Target, a cupin domain-containing protein from Hyphomicrobiales: MSDRKTVEEQIMLMKKIEESRADTLWFGNTAVSILVSSADSADGVAIIEHHVPYGDGPPLHIHHSEDEIFYAISGEVLLEVAGVSRTLRAGDCVNAPKGVPHRFRVVSPEGARWLTVTRGADFETMVRTVSRVPTHAGLPTAAAPTPEMIEALTAACARNQIDIVGPPLMG

Starting binder, a nanobody (VHH): QLQLVESGGGLVQAGGSLRLSCTASGSALGMGWFRQGPGKEREFVAYITWYTGNTYYADSVKGRFTISRDNAKNTLYLQMNSLKSEDTAVYYCAAMLGWSALSEVWGKGTRVTVSS

The site on the target comprises a hydrophobic pocket bordered by Phe27, Pro58, Pro59 and the helix carrying Leu153, a strand and tail running from Ile162 to Gly171, and loops around Asn29, Asp56 and Ala144. Residues not marked as the target's belong to the nanobody, and numbering is sequential along each chain, with no antibody scheme. All structures and binding effects come from computed models of the complex, not from measurement.

## Design 1

Changing tyrosine 51 to isoleucine and leucine 97 to glycine leaves predicted binding about level with the starting binder, which remains the reference. Ile51 keeps the contact with target Thr154, while Gly97 only grazes target Pro145 and Ile150, where leucine was packed.

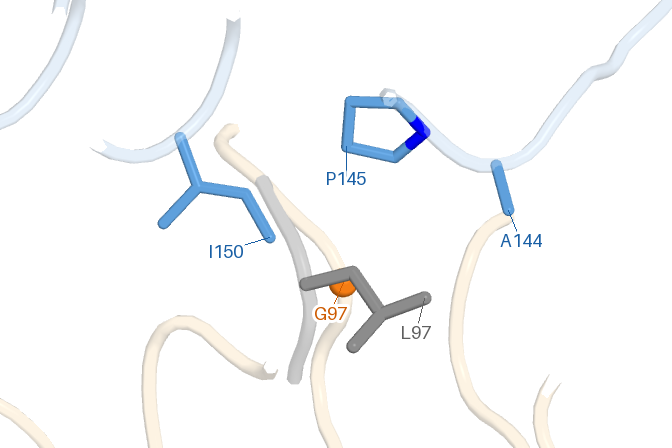
Leucine 97 to glycine beside target Pro145 and Ile150, with the old side chain gray, the new residue orange and the target blue. Dashes in these pictures mark polar contacts in a single prediction; the description keeps to bonds found in a majority of the models.

## Design 2

Leucine 97 to glycine alone ranks worse than the reference. Lost hydrophobic packing on target Pro145 and Ile150 is the likely cause. Ile51 therefore appears to offset this loss in design 1, although its contacts do not show how.

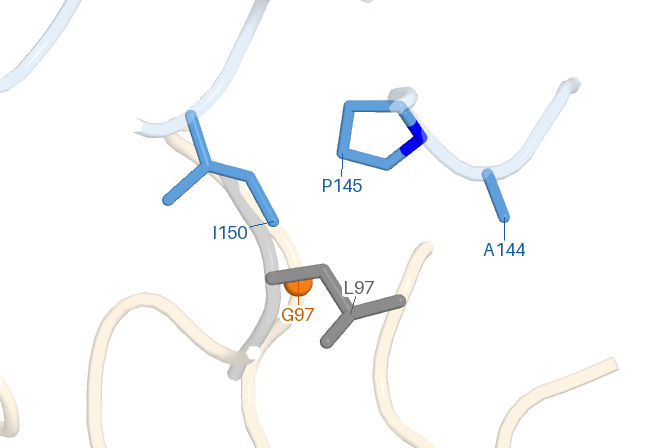
Leucine 97 to glycine near target Ala144, Pro145 and Ile150.

## Design 3

Methionine 96 to phenylalanine is predicted to strengthen binding, and this design becomes the reference. The side chain keeps target Pro168 but trades target Pro58 and Pro59 for Pro167 and Met170. A flat aromatic ring plausibly suits this nonpolar stretch better than a flexible chain. Elsewhere, Asn54 gains a hydrogen bond to the backbone of target Ile164.

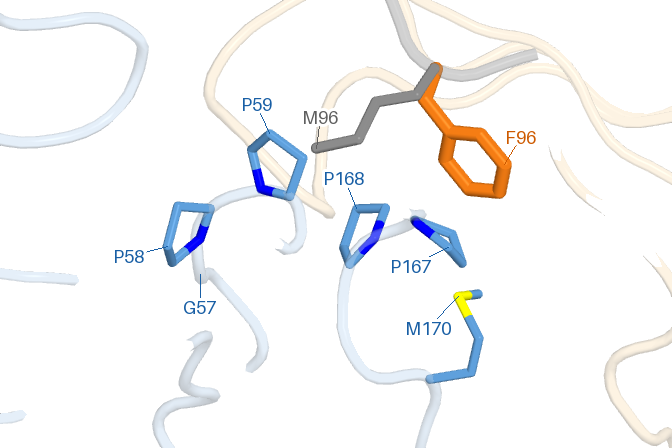
Methionine 96 to phenylalanine among target Pro58, Pro59, Pro167, Pro168 and Met170.

## Design 4

Tryptophan 99 to isoleucine is predicted to destabilize the complex severely. The indole fills the target pocket, touching Phe27, Pro58, Pro59, His61, Met126, Leu153, Cys157, Ile162 and Ile164. Isoleucine reaches only target Phe27, Gly28 and Leu153, so it probably leaves much of the pocket empty despite being hydrophobic.

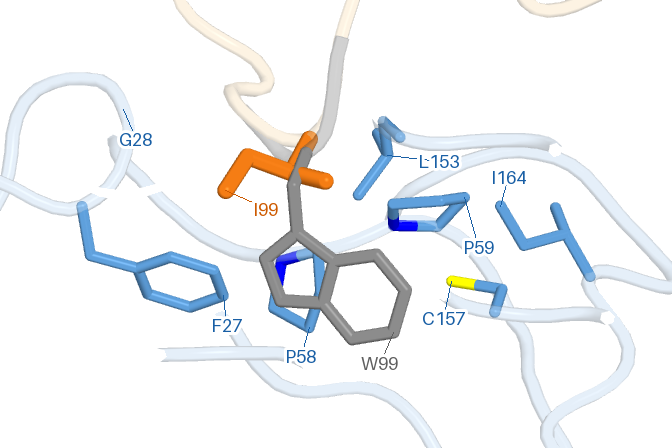
Tryptophan 99 to isoleucine among target Phe27, Pro59, Leu153 and Ile164.

## Design 5

With threonine 49 to asparagine and tyrosine 51 to isoleucine, the ranking is essentially unchanged, and neither is kept. Asn49 replaces packing on target Ile164 with a hydrogen bond to its backbone, but Asn54 loses its own bond there, and position 51 loses target Glu151. These changes may cancel.

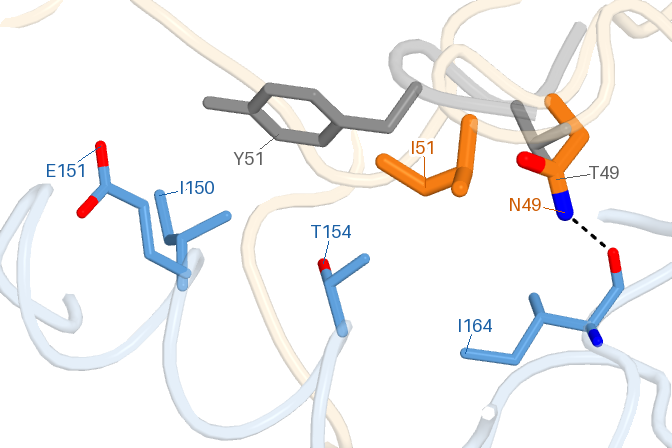
Threonine 49 to asparagine and tyrosine 51 to isoleucine near target Glu151, Thr154 and Ile164.

## Design 6

Threonine 49 to isoleucine with alanine 101 to arginine is predicted to impair binding. Ile49 adds contact with target Val165, and Arg101 retains the backbone hydrogen bonds to target Asp56 and Gly57. However, its positive charge lies close to target Arg105. Repulsion may contribute, as may the loss of the Asn54 hydrogen bond.

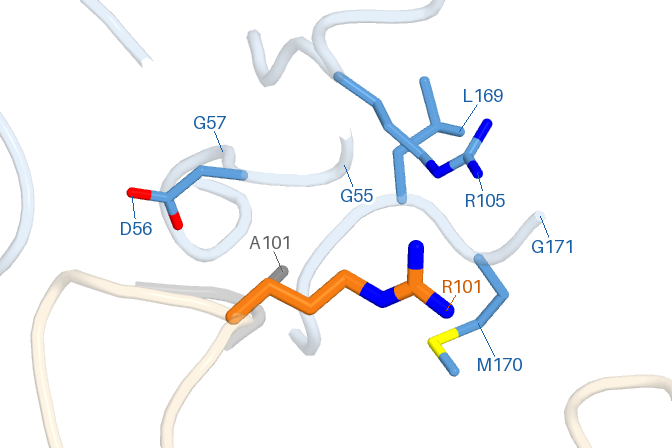
Alanine 101 to arginine near target Asp56, Gly57, Arg105 and Met170.

## Design 7

Asparagine 54 to tyrosine makes little difference to predicted binding and is not retained. The ring rests on target Val165, apparently an even exchange for the hydrogen bond to the backbone of target Ile164.

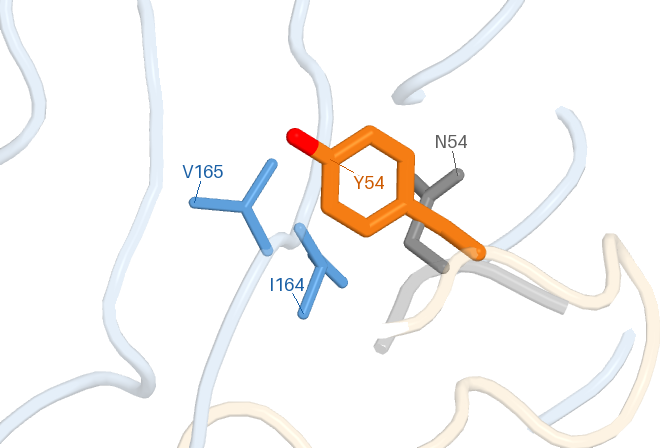
Asparagine 54 to tyrosine beside target Ile164 and Val165.

## Design 8

The combination of tyrosine 47 to histidine and leucine 97 to phenylalanine ranks far worse. The smaller His47 keeps target Gly166 and Pro167 but loses Val165, while Phe97 adds target Ile150. Leu29 loses target Leu153, and the hydrogen bond to target Ile164 passes from Asn54 to Thr49. Poorer coverage of the strand or crowding near the helix could be responsible.

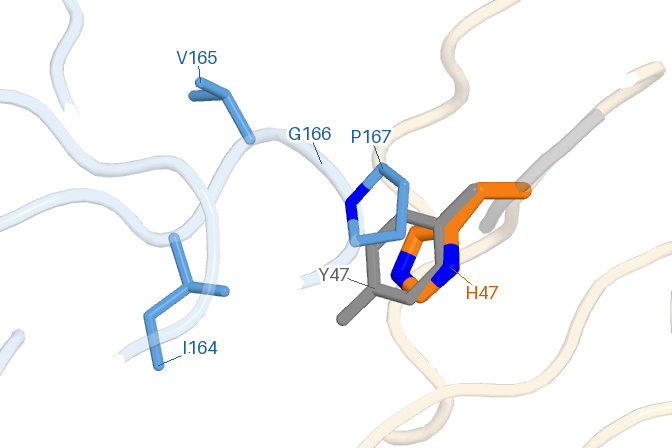
Tyrosine 47 to histidine against target Val165, Gly166 and Pro167.

## Design 9

Serine 103 to leucine ranks about the same, so the reference stands. A hydrogen bond to the backbone of target Ala143 gives way to packing on target Ala143 and Ala144, suggesting that this loop accepts either kind of contact.

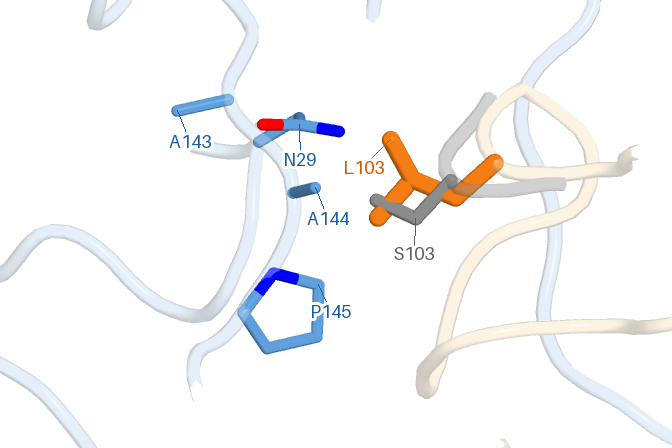
Serine 103 to leucine beside target Ala143 and Ala144.

## Design 10

Together, tyrosine 51 to arginine and leucine 102 to serine are predicted to weaken binding greatly. Arg51 forms a salt bridge with target Glu151, but Ser102 gives up leucine's packing on target Gly55 and Asp56 and hardly reaches the target. That loss may outweigh the new charge pair, although neither substitution is tested alone.

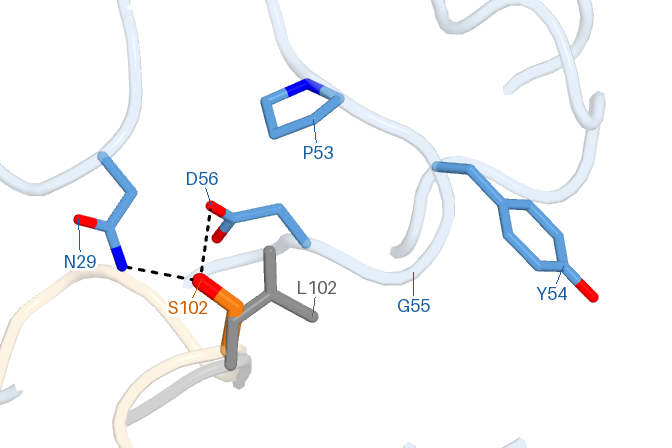
Leucine 102 to serine near target Asn29, Gly55 and Asp56.

## Design 11

Alanine 28 to valine with leucine 102 to tyrosine ranks far below the reference. Position 28 makes only marginal contact with target Ile150 either way. Tyr102 leaves target Gly55 and Asp56 for Ala142, and Ala101 loses its backbone hydrogen bond to target Gly57. The larger ring may fit poorly and displace the binder loop.

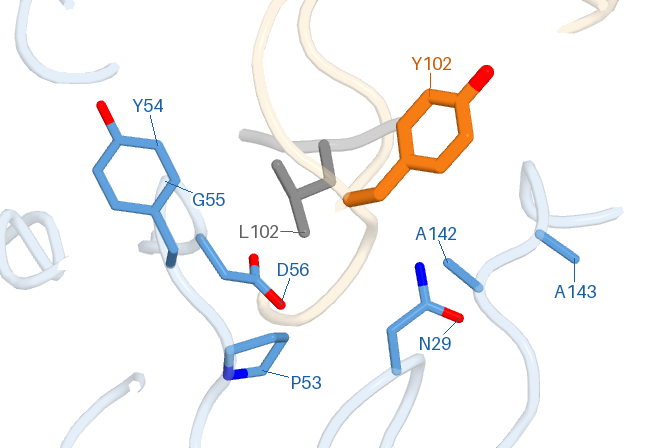
Leucine 102 to tyrosine near target Gly55, Asp56 and Ala142.

## Design 12

Serine 100 to isoleucine and alanine 101 to proline are predicted to destabilize the complex sharply. The nanobody cannot be placed reliably, so its new contacts are unknown. In the reference, Ser100 hydrogen-bonds to target Asn29 and Asp56, and the Ala101 backbone to target Asp56 and Gly57. Isoleucine lacks a hydroxyl and proline a backbone NH, so either could disrupt this network.

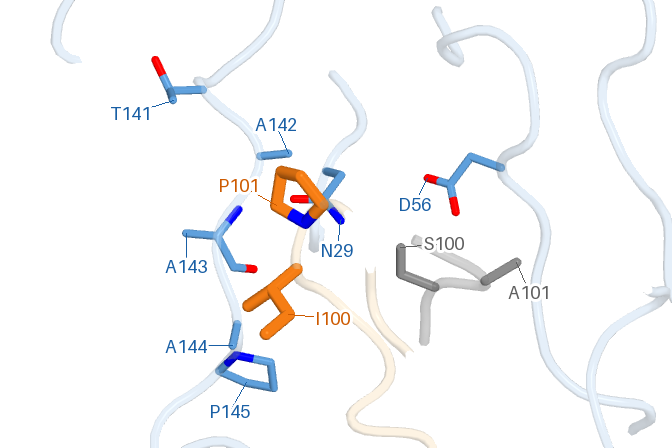
Serine 100 to isoleucine and alanine 101 to proline, laid onto the reference pose near target Asn29 and Asp56.

## Design 13

Pairing leucine 97 to tyrosine with alanine 101 to glutamine is predicted to impair binding severely. The modelled arrangement is too uncertain to assign contacts. Both side chains grow, so crowding is possible where Leu97 meets target Pro145 or where Ala101 meets target Asp56 and Pro168.

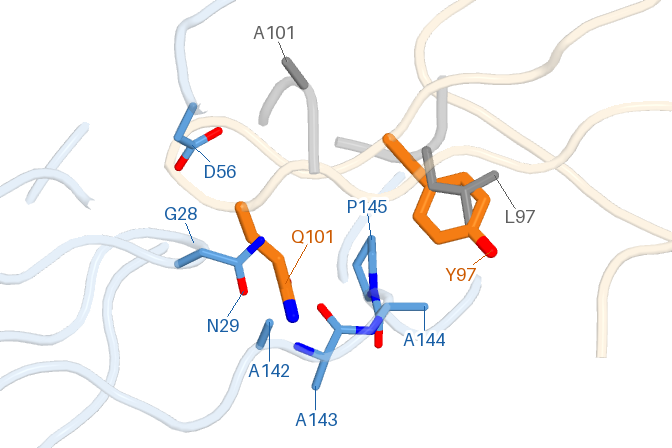
Leucine 97 to tyrosine and alanine 101 to glutamine, laid onto the reference pose near target Asp56 and Pro145.

## Design 14

Asparagine 54 to isoleucine with serine 103 to proline is predicted to improve binding, and both enter the reference. Each exchanges a hydrogen bond to the target backbone for nonpolar contact, Ile54 with target Val165 and Pro103 with target Ala144. Leu97 also gains target Ala144. Similar exchanges are neutral in designs 7 and 9, so side-chain shape or a loop stiffened by proline may matter here.

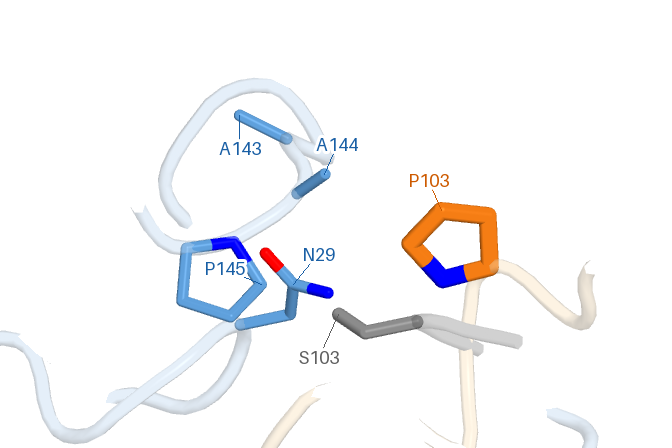
Serine 103 to proline beside target Ala143, Ala144 and Pro145.

## Design 15

Leucine 29 to methionine with phenylalanine 96 to leucine ranks far worse than the new reference. Met29 loses target Ile150, while Leu96 exchanges target Met170 for Pro59. Thr49, Ile54 and Tyr56 also lose contacts on the target strands, suggesting a wider loosening that cannot be assigned to either substitution.

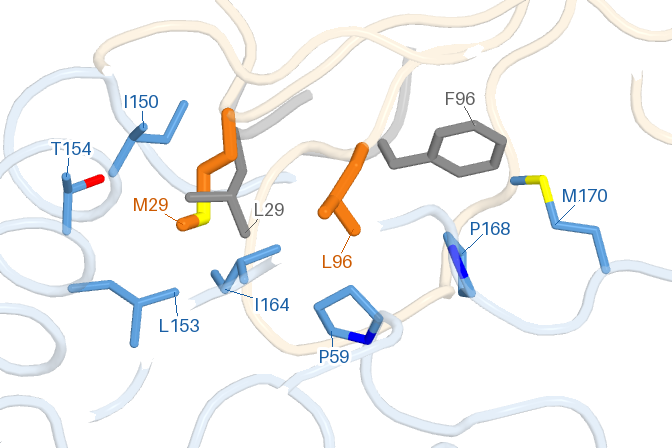
Leucine 29 to methionine and phenylalanine 96 to leucine near target Pro59, Ile150, Pro168 and Met170.

## Design 16

Threonine 49 to asparagine and isoleucine 54 to arginine are predicted to stabilize the complex, and both are kept. Asn49 hydrogen-bonds to the backbone of target Ile164, on which threonine was packed. Arg54 preserves the contact with target Val165 and adds a salt bridge to target Asp163. Since Asn49 brings no net gain in design 5, the salt bridge is a plausible contributor, though its effect is not isolated.

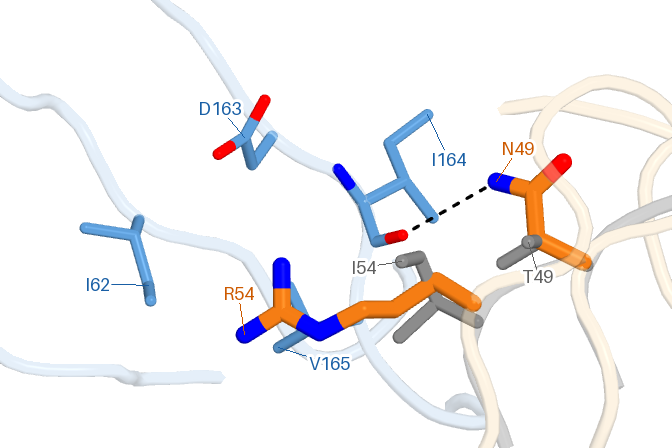
Threonine 49 to asparagine and isoleucine 54 to arginine along target Asp163, Ile164 and Val165.

## The final design and what the target favors

Design 16 is the best overall, ranking far better than the start with a confidently predicted interface. It differs from the start by Asn49, Arg54, Phe96 and Pro103.

Final sequence: QLQLVESGGGLVQAGGSLRLSCTASGSALGMGWFRQGPGKEREFVAYINWYTGRTYYADSVKGRFTISRDNAKNTLYLQMNSLKSEDTAVYYCAAFLGWSALPEVWGKGTRVTVSS

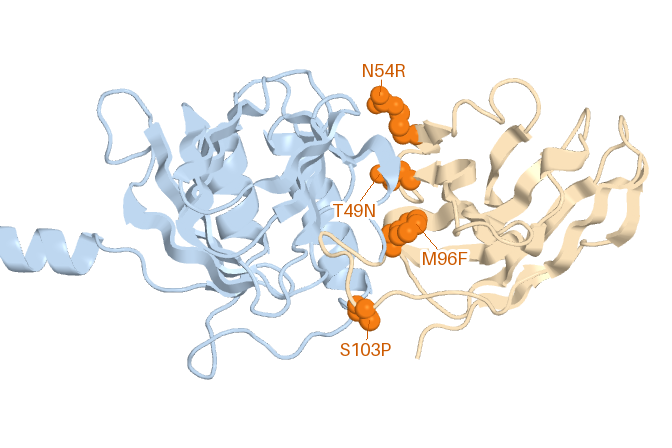
The final complex, with the target pale blue, the binder pale orange and side chains that differ from the start as orange spheres.

The predictions favor an interface anchored by tryptophan at 99 in the hydrophobic pocket, with phenylalanine at 96 against target Pro167, Pro168 and Met170, and leucine at 97 against target Pro145.

Other preferences rest on paired substitutions and are less certain. Around target Asp56, the models favor a hydrogen-bonding serine at 100, a small alanine at 101 and leucine at 102, followed by proline at 103. Along the target strand they favor tyrosine at 47, asparagine at 49 to bond with the backbone, and arginine at 54 opposite target Asp163. Leucine at 29 spans the target's helix and strand.

The predictions argue against shrinking residue 99 or removing the side chain at 97. More tentatively, they disfavor losing the hydroxyl at 100, placing proline, bulk or positive charge at 101, and using aromatic rings at 97 or serine or tyrosine at 102.